The target is a MADS-box domain-containing protein from Pentapetalae.

Target sequence: MGRAKLEIKPIQKSTNRQITYSKRKKGLIKKAYELSTLCDIDLALLMFSPSDRLCIFSSETRYTSHFFF

Starting binder sequence: MERILRLFESAEFETVSEEDLTIEVAVDRERGLLLAKITVGGEYIRFQIRTPSEPSRIFKRVLLELVRALELDPEVVERVVERAAERIERRLRQ

Co-folded model of the target and the binder:
Amino acid sequence: MGRAKLEIKPIQKSTNRQITYSKRKKGLIKKAYELSTLCDIDLALLMFSPSDRLCIFSSETRYTSHFFF
Amino acid sequence: MERILRLFESAEFETVSEEDLTIEVAVDRERGLLLAKITVGGEYIRFQIRTPSEPSRIFKRVLLELVRALELDPEVVERVVERAAERIERRLRQ
């Protein structure tokens, strides 16, 4: 009995974390673009989550970037 | 795009982790690429770069900036990224 605590599950907290990660995806794409330009490098970024589609950013085609949500 | 995904499936990665942050890094010498897989919770990020100069320093900078954008514990991020960067540095010296 001592190992089980009655906790209101962190469903709301889990939802908040998922929203936070979603906002970070946009920031990650922006950061990747900035880094590819600042460092003059070819960069491809792929982002996955269990609940979301694959998001892709690529600077390899010089003037083309692709996203999927 | 499919070719990028296949690179991440076939490359030989070295893994470092602390808490819920896992970073895997690899060097693909045939294609001149540096690869990273970053996993946090149920979400993961992969990136690859090609750079003509200072590959260790630039890889570490890119890795650090992207992982910092995930807003994790900054001490954990620093330790794990440093370990991952050391793995890449060793691989590039071989």

All structures and binding effects described here are computed rather than measured, and may be mistaken.

## Variant 1: positions 40, 44 and 66

The first variant combines V40I, Y44Q and L66V. In the starting binder, Val40 grazes the target's Tyr21, Tyr44 lies against its Phe48 and shares a backbone hydrogen bond with it, and Leu66 rests on its Lys31, Ala32 and Leu35. Predicted binding is essentially unchanged, so the starting design remains the parent sequence. Gln44 keeps both interactions, suggesting that an aromatic ring is dispensable there. The shorter Val66 packs only against the target's Leu28.

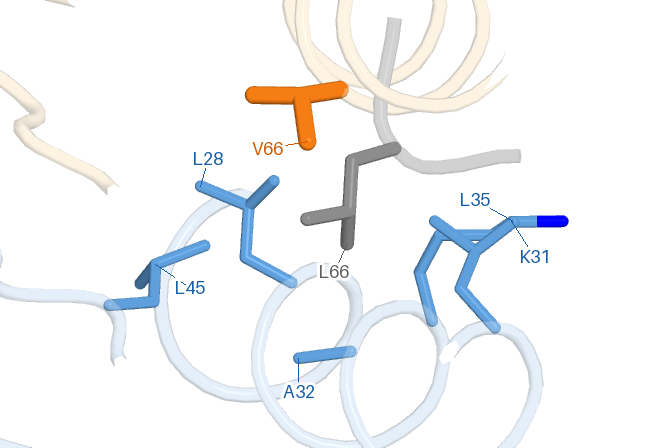
L66V beside the target's Leu28, Lys31, Ala32, Leu35 and Leu45, with the old side chain gray, the new one orange and target residues blue. Throughout, dashed lines are the polar contacts of just the one model drawn; the text counts only contacts that most of the models share.

## Variant 2: positions 5, 49 and 70

L5F, I49M and L70R replace three nonpolar contacts: Leu5 with the target's Leu46 and Phe48, Ile49 with its Ile41 and Leu43, and Leu70 with its Leu28. The combination is predicted to weaken binding. No reliable pose emerges, leaving the cause unresolved, although a charge beside the target's Leu28 could be costly.

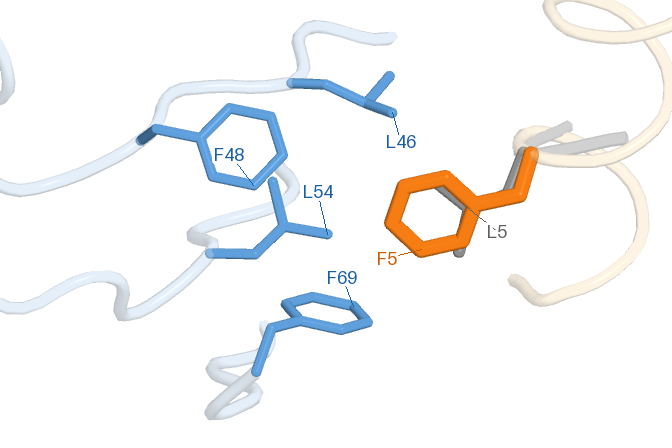
L5F with the target's Leu46, Phe48, Leu54 and Phe69.

## Variant 3: positions 52 and 69

P52S alters a loop proline that just reaches the target's Asp40, while A69L enlarges a second-helix alanine resting on its Leu28. Together they are predicted to strengthen binding, and both enter the parent sequence. In a shifted pose, Leu69 covers the target's Leu28 and Lys31, whereas Ser52 makes no lasting contact. Added hydrophobic burial is the likelier explanation, though the binder's Glu43 also gains a salt bridge to the target's Arg24.

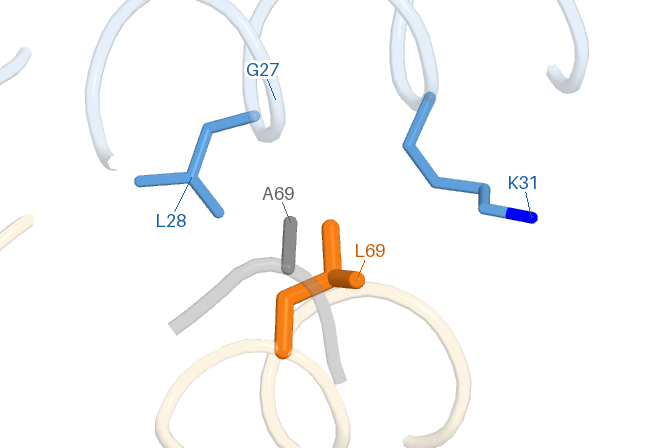
A69L with the target's Gly27, Leu28 and Lys31.

## Variant 4: positions 46, 50 and 65

Next come R46L, R50K and E65Y. Binder Arg46 and Arg50 form backbone bonds with the target's Leu46 and Asp42, and Arg46 also leans on its Phe48. Glu65 touches the target's Leu35 and pairs with its Lys31. Binding is predicted to weaken. Both backbone bonds survive a change of pose, and the new leucine meets the target's Ile8 and Leu46. Tyr65 still packs but cannot form the salt bridge, one plausible cost.

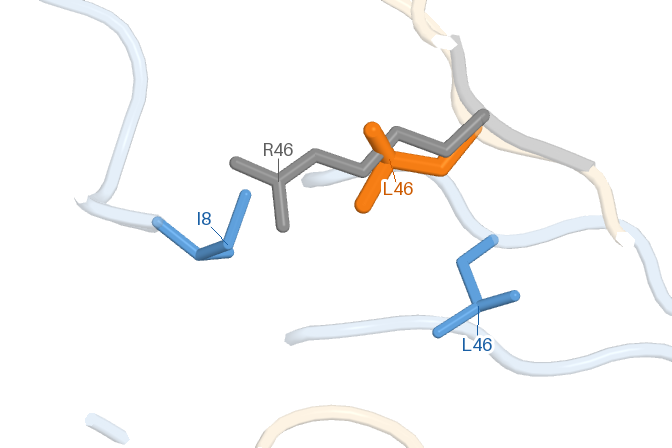
R46L with the target's Ile8 and Leu46, the old binder superimposed on the new pose.

## Variant 5: positions 5, 47 and 48

L5K, F47W and Q48E affect Leu5, now against the target's Leu54, Phe47, against its Leu45, and Gln48, which packs and backbone-bonds with its Ala44. These edits are predicted to weaken binding greatly. The pose moves, Lys5 loses steady contact, Trp47 spreads onto the target's Leu43, and Glu48 keeps the old interactions. Two charges near a hydrophobic surface, or the larger ring, could be responsible.

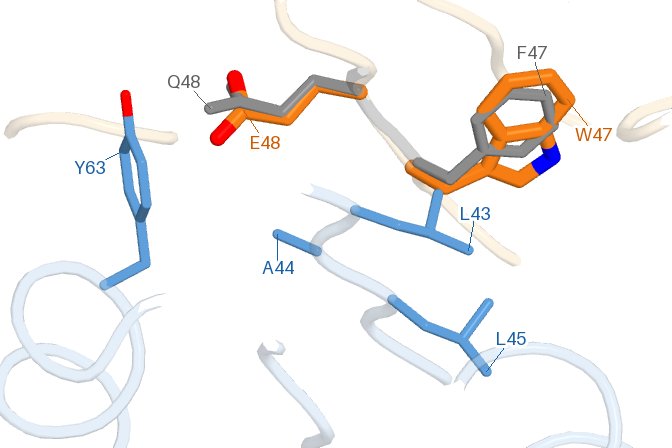
Q48E and F47W with the target's Leu43, Ala44, Leu45 and Tyr63, the old binder superimposed on the new pose.

## Variant 6: positions 43 and 50

E43N and R50M remove two binder charges: Glu43, paired with the target's Arg24, and Arg50, whose backbone binds its Asp42. Predicted binding stays about level, and the parent sequence is retained. Asn43 has no steady partner, while Met50 bonds to the target's Ala44 and touches its Phe68 as the strand pairing slips. A new salt bridge from binder Arg46 to target Asp52 may offset the lost one.

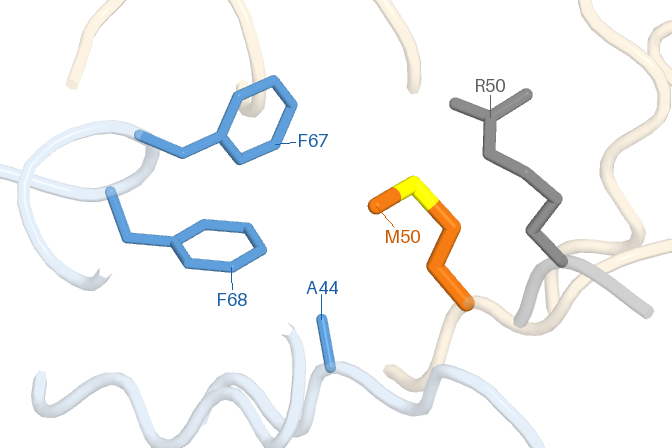
R50M with the target's Ala44, Phe67 and Phe68, the old binder superimposed on the new pose.

## Variant 7: positions 58 and 66

I58M and L66I both lie in the binder's second helix, where Ile58 contacts the target's Ile41 and Leu66 its Leu28, Lys31 and Leu35. The pair is predicted to weaken binding. In the altered pose, Met58 adds the target's Cys39, but Ile66 only brushes its Leu28 and Leu45. Branching close to the backbone may keep isoleucine from filling leucine's space.

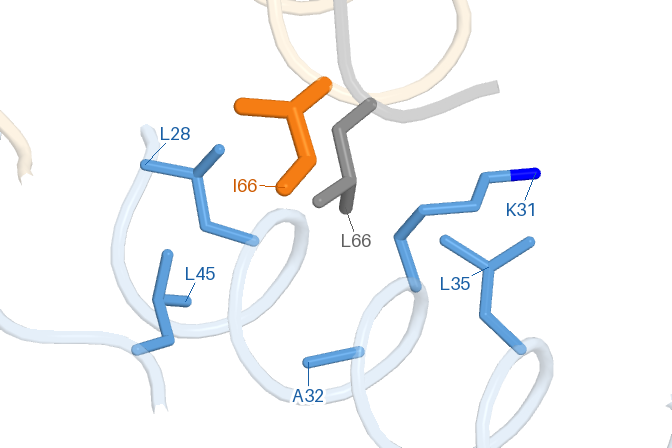
L66I with the target's Leu28, Lys31, Ala32, Leu35 and Leu45.

## Variant 8: positions 47, 65 and 73

This variant carries F47L, E65W and D73L. Binder Phe47 sits on the target's Leu45, Glu65 engages its Lys31 and Leu35, and Asp73 has no stable contact. A large loss of binding is predicted. Trp65 extends to the target's Leu38 but gives up the salt bridge, Leu47 hardly reaches the target strand, and Leu73 stays unengaged. Wider coverage at position 65 apparently fails to make up for these losses.

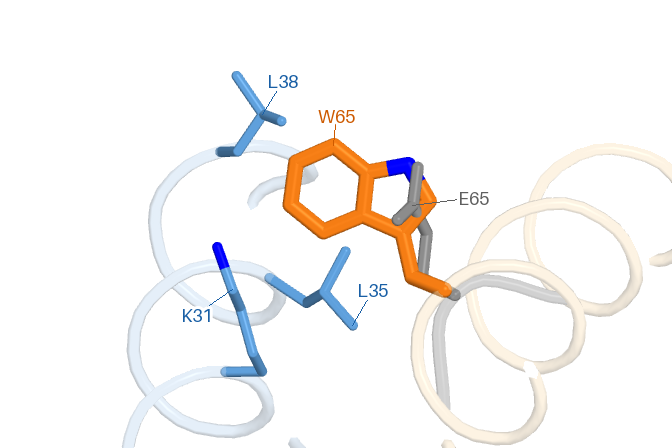
E65W with the target's Lys31, Leu35 and Leu38, the old binder superimposed on the new pose.

## Variant 9: positions 8, 44 and 50

F8K, Y44F and R50K change Phe8, which skims the target's Leu46, and Tyr44 and Arg50, backbone partners of its Phe48 and Asp42. The edits are predicted to have little net effect and are not kept. Despite a shift in pose, both backbone bonds persist. Phe44 adds the target's Leu46, while Lys8 loses touch. The tyrosine hydroxyl seems unnecessary, and lysine appears tolerable at position 50.

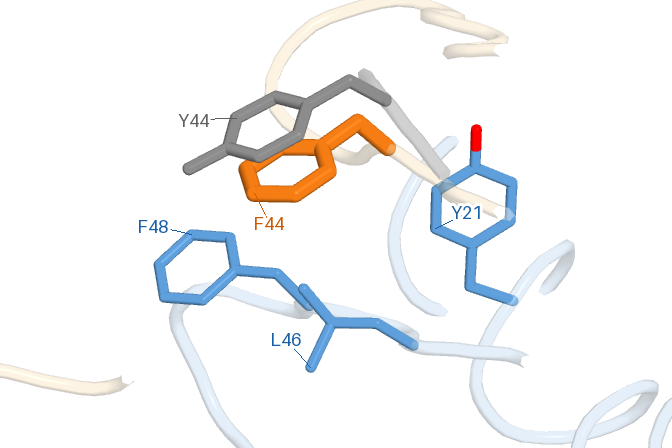
Y44F with the target's Tyr21, Leu46 and Phe48.

## Variant 10: positions 45, 48 and 50

I45V, Q48L and R50I all fall on the binder's pairing strand. Ile45 packs against the target's Leu28 and Met47, while Gln48 and Arg50 bond to its Ala44 and Asp42. The variant is predicted to weaken binding. Val45 keeps only the target's Met47, and neither Leu48 nor Ile50 retains its backbone bond, suggesting that this end of the strand loosens.

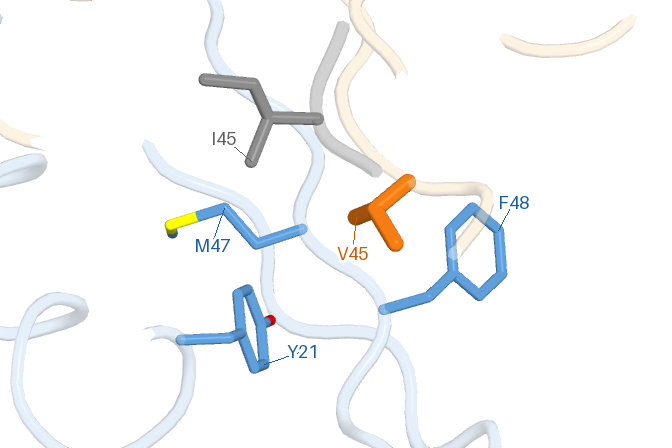
I45V with the target's Tyr21, Met47 and Phe48, the old binder superimposed on the new pose.

## Variant 11: positions 61, 62 and 66

R61P, V62A and L66F remodel the second helix. Arg61 lightly touches the target's Leu35, Leu38 and Cys39, Val62 packs on its Leu35, and Leu66 on its Leu28, Lys31 and Leu35. Predicted binding weakens sharply. Phe66 reaches further, to the target's Leu43 and Leu45, but Ala62 scarcely makes contact and Pro61 has none that lasts. Proline, lacking a backbone hydrogen-bond donor, may also disrupt the helix.

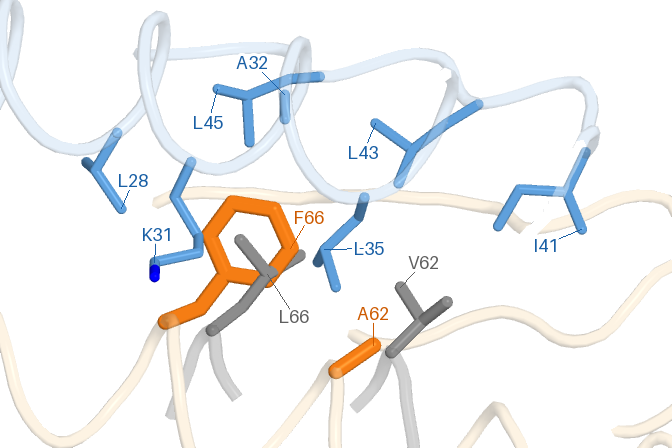
L66F and V62A with the target's Leu28, Lys31, Ala32, Leu35, Ile41, Leu43 and Leu45.

## Variant 12: positions 48, 50 and 69

Q48L and R50L replace the backbone partners of the target's Ala44 and Asp42, and L69A reverts the leucine covering its Leu28 and Lys31. The result is predicted to weaken binding substantially. The strand slides by two residues, pairing binder Leu48 with target Leu46 and binder Leu50 with target Ala44. Since variant 6 tolerates a similar slip, the scant contact left at Ala69 is a likely contributor.

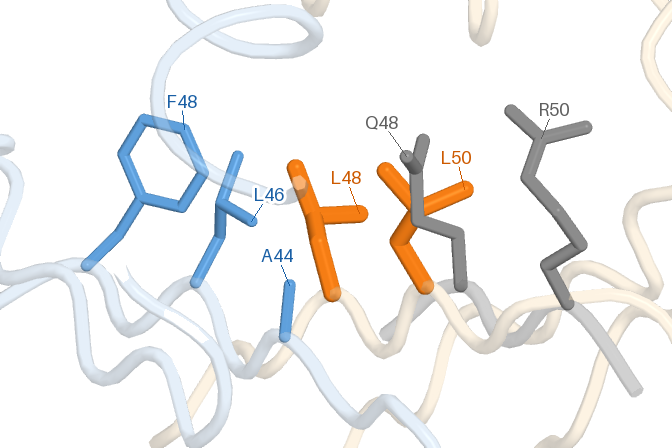
Q48L and R50L with the target's Ala44, Leu46 and Phe48, the old binder superimposed on the new pose.

## Variant 13: positions 45 and 66

I45T and L66V alter Ile45, which contacts the target's Leu28 and Met47, and Leu66, which contacts its Leu28, Lys31 and Leu35. Much weaker binding is predicted. Thr45 now packs only on the target's Leu45, and Val66 only on its Leu28. L66V is tolerated in variant 1, albeit in another background, so suspicion falls on the polar threonine or on shrinking both side chains at once.

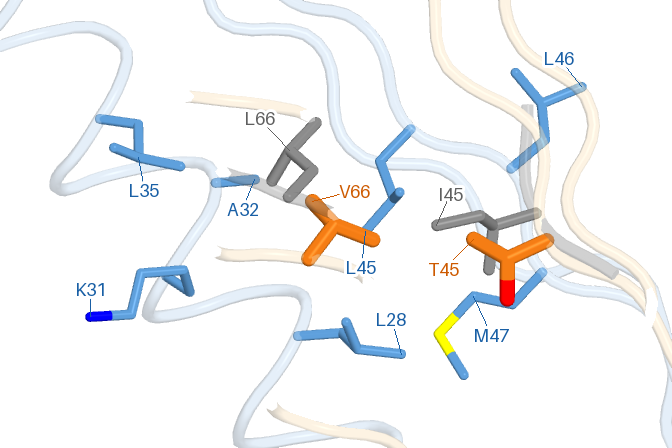
I45T and L66V with the target's Leu28, Lys31, Ala32, Leu35, Leu45, Leu46 and Met47.

## Variant 14: positions 8 and 66

F8L replaces a marginal contact with the target's Leu46, and L66F the leucine against its Leu28, Lys31 and Leu35. These edits are predicted to weaken binding. Leu8 has no steady contact, while Phe66 again reaches the target's Leu43 and Leu45. The ring may be too bulky for this space, although the simultaneous loss of the salt bridge to the target's Arg24 clouds the inference.

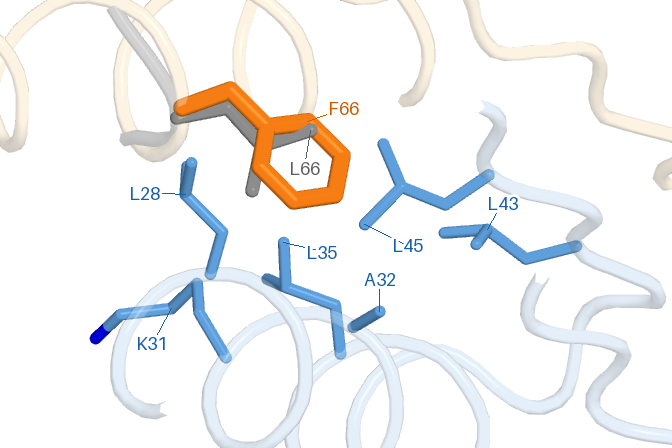
L66F with the target's Leu28, Lys31, Ala32, Leu35, Leu43 and Leu45, the old binder superimposed on the new pose.

## Variant 15: positions 42, 43 and 48

G42D, E43R and Q48L change an unengaged loop glycine, the glutamate paired with the target's Arg24, and the glutamine against its Ala44. The trio is predicted to strengthen binding and joins the parent sequence. Leu48 keeps the backbone bond and adds packing on the target's Phe68, a plausible gain that is absent in variants 10 and 12, where position 50 also changes. Asp42 finds no steady partner. Arg43 sets a like charge beside the target's Arg24, perhaps offset by a salt bridge from binder Glu71.

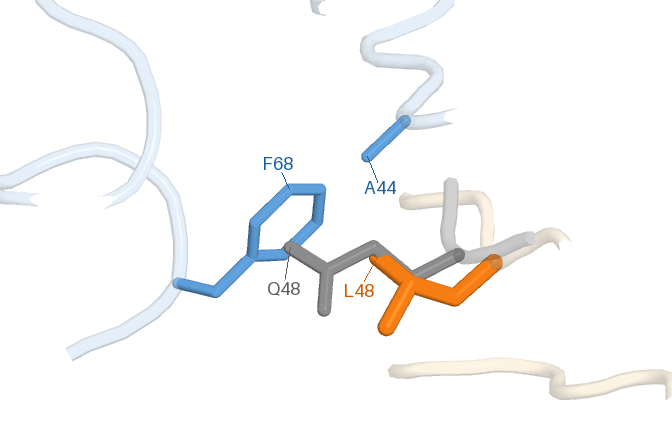
Q48L with the target's Ala44 and Phe68.

## Variant 16: positions 46, 48 and 65

R46M, L48T and E65Y replace Arg46, which engages the target's Leu46 and Phe48, Leu48, on its Ala44 and Phe68, and Glu65, on its Lys31 and Leu35. Binding is predicted to weaken severely. Without a dependable pose, contacts cannot explain the result, though variant 4 also fares poorly on changing positions 46 and 65 together.

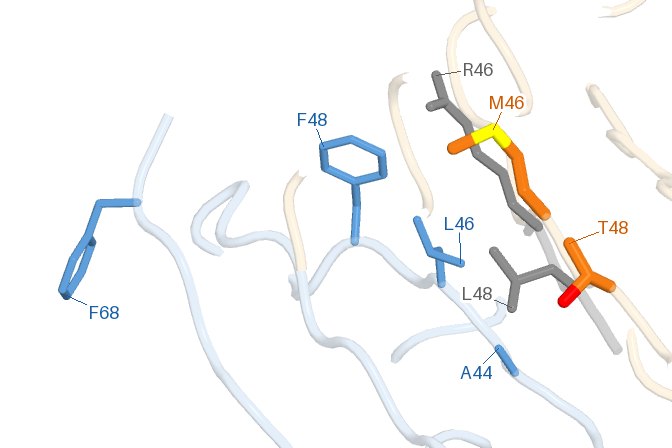
R46M and L48T with the target's Ala44, Leu46, Phe48 and Phe68.

## Variant 17: positions 1 and 50

M1I changes a terminal residue without steady contact, and R50V an arginine hydrogen-bonded to the backbones of the target's Asp42 and Phe67. The pair is predicted to weaken binding markedly. Ile1 picks up the target's Ile56, and Val50 keeps the bond to its Asp42 but loses that to Phe67. With lysine and methionine tolerated in some variants, position 50 may need a long, flexible side chain.

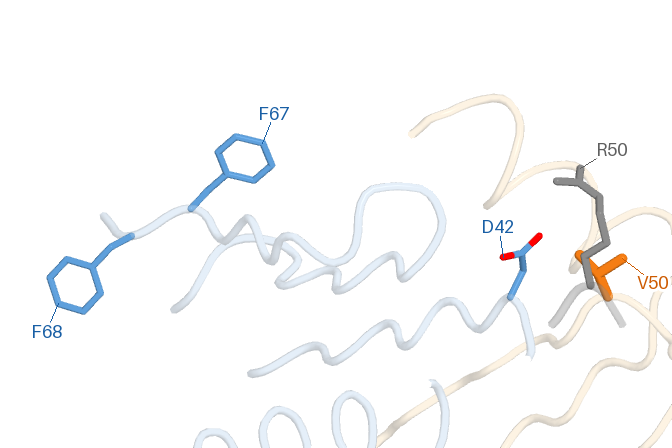
R50V with the target's Asp42, Phe67 and Phe68.

## Variant 18: positions 44, 72 and 87

Y44R, L72G and R87A replace Tyr44, which lies on the target's Phe48, and two residues with no lasting target contact. The combination is predicted to strengthen binding, and all three edits are kept. Arg44 retains the packing, restores the backbone bond to the target's Phe48 and forms a salt bridge with its Asp52. This probably explains the gain, though Gly72 and Ala87 could act indirectly.

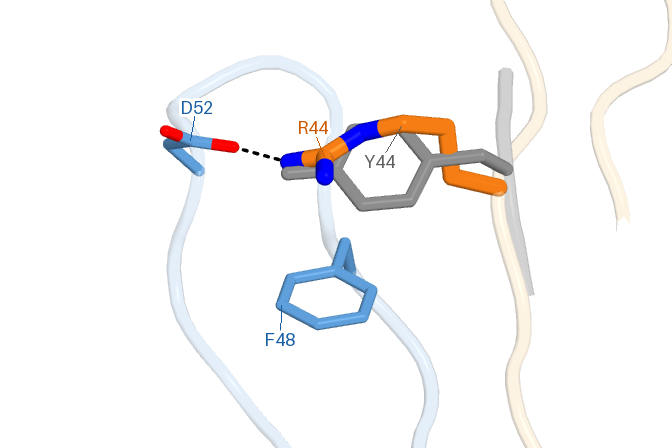
Y44R with the target's Phe48 and Asp52.

## What the predictions favor

Variant 18 is the best design overall and is predicted to bind far more strongly than the start. It carries G42D, E43R, Y44R, Q48L, P52S, A69L, L72G and R87A.

Final binder sequence: MERILRLFESAEFETVSEEDLTIEVAVDRERGLLLAKITVGDRRIRFLIRTSSEPSRIFKRVLLELVRLLEGDPEVVERVVERAAEAIERRLRQ

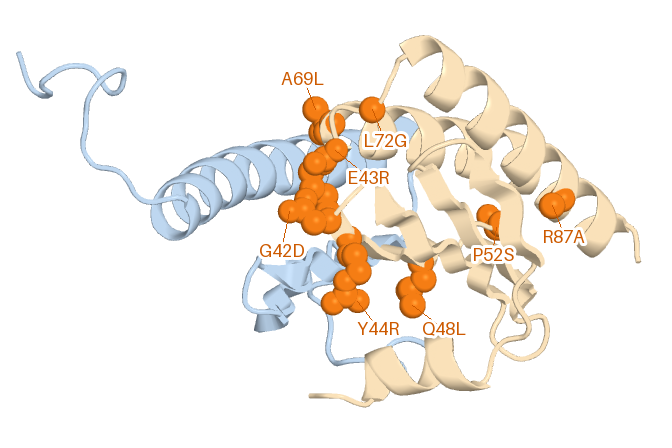
The final complex, with the target pale blue, the binder pale orange and side chains that differ from the start as orange spheres.

The predictions favor a binder strand whose positions 44, 46, 48 and 50 pair through the backbone with the target's Phe48, Leu46, Ala44 and Asp42. Arginine suits positions 44 and 50, beside the target's Asp52 and Asp42, and is best retained at 46, while leucine at 48 reaches its Phe68. On the strand's other face, binder Ile45, Phe47 and Ile49 supply hydrophobic packing.

In the second helix, the favored pattern is aliphatic residues at 58 and 62 and leucines at 66 and 69, covering the target's Leu28, Lys31, Leu35 and Ile41, with glutamate retained at 65. At the edges, binder Leu5 meets the target's Leu54, and binder Asp42 and Glu71 pair with its Arg17 and Arg24.

Although no edit is tested alone, the predictions argue against smaller residues at 45 or 69, replacing Leu5 or Phe47, valine, isoleucine or leucine at 50, aromatic rings at 65 or 66, and proline within the second helix.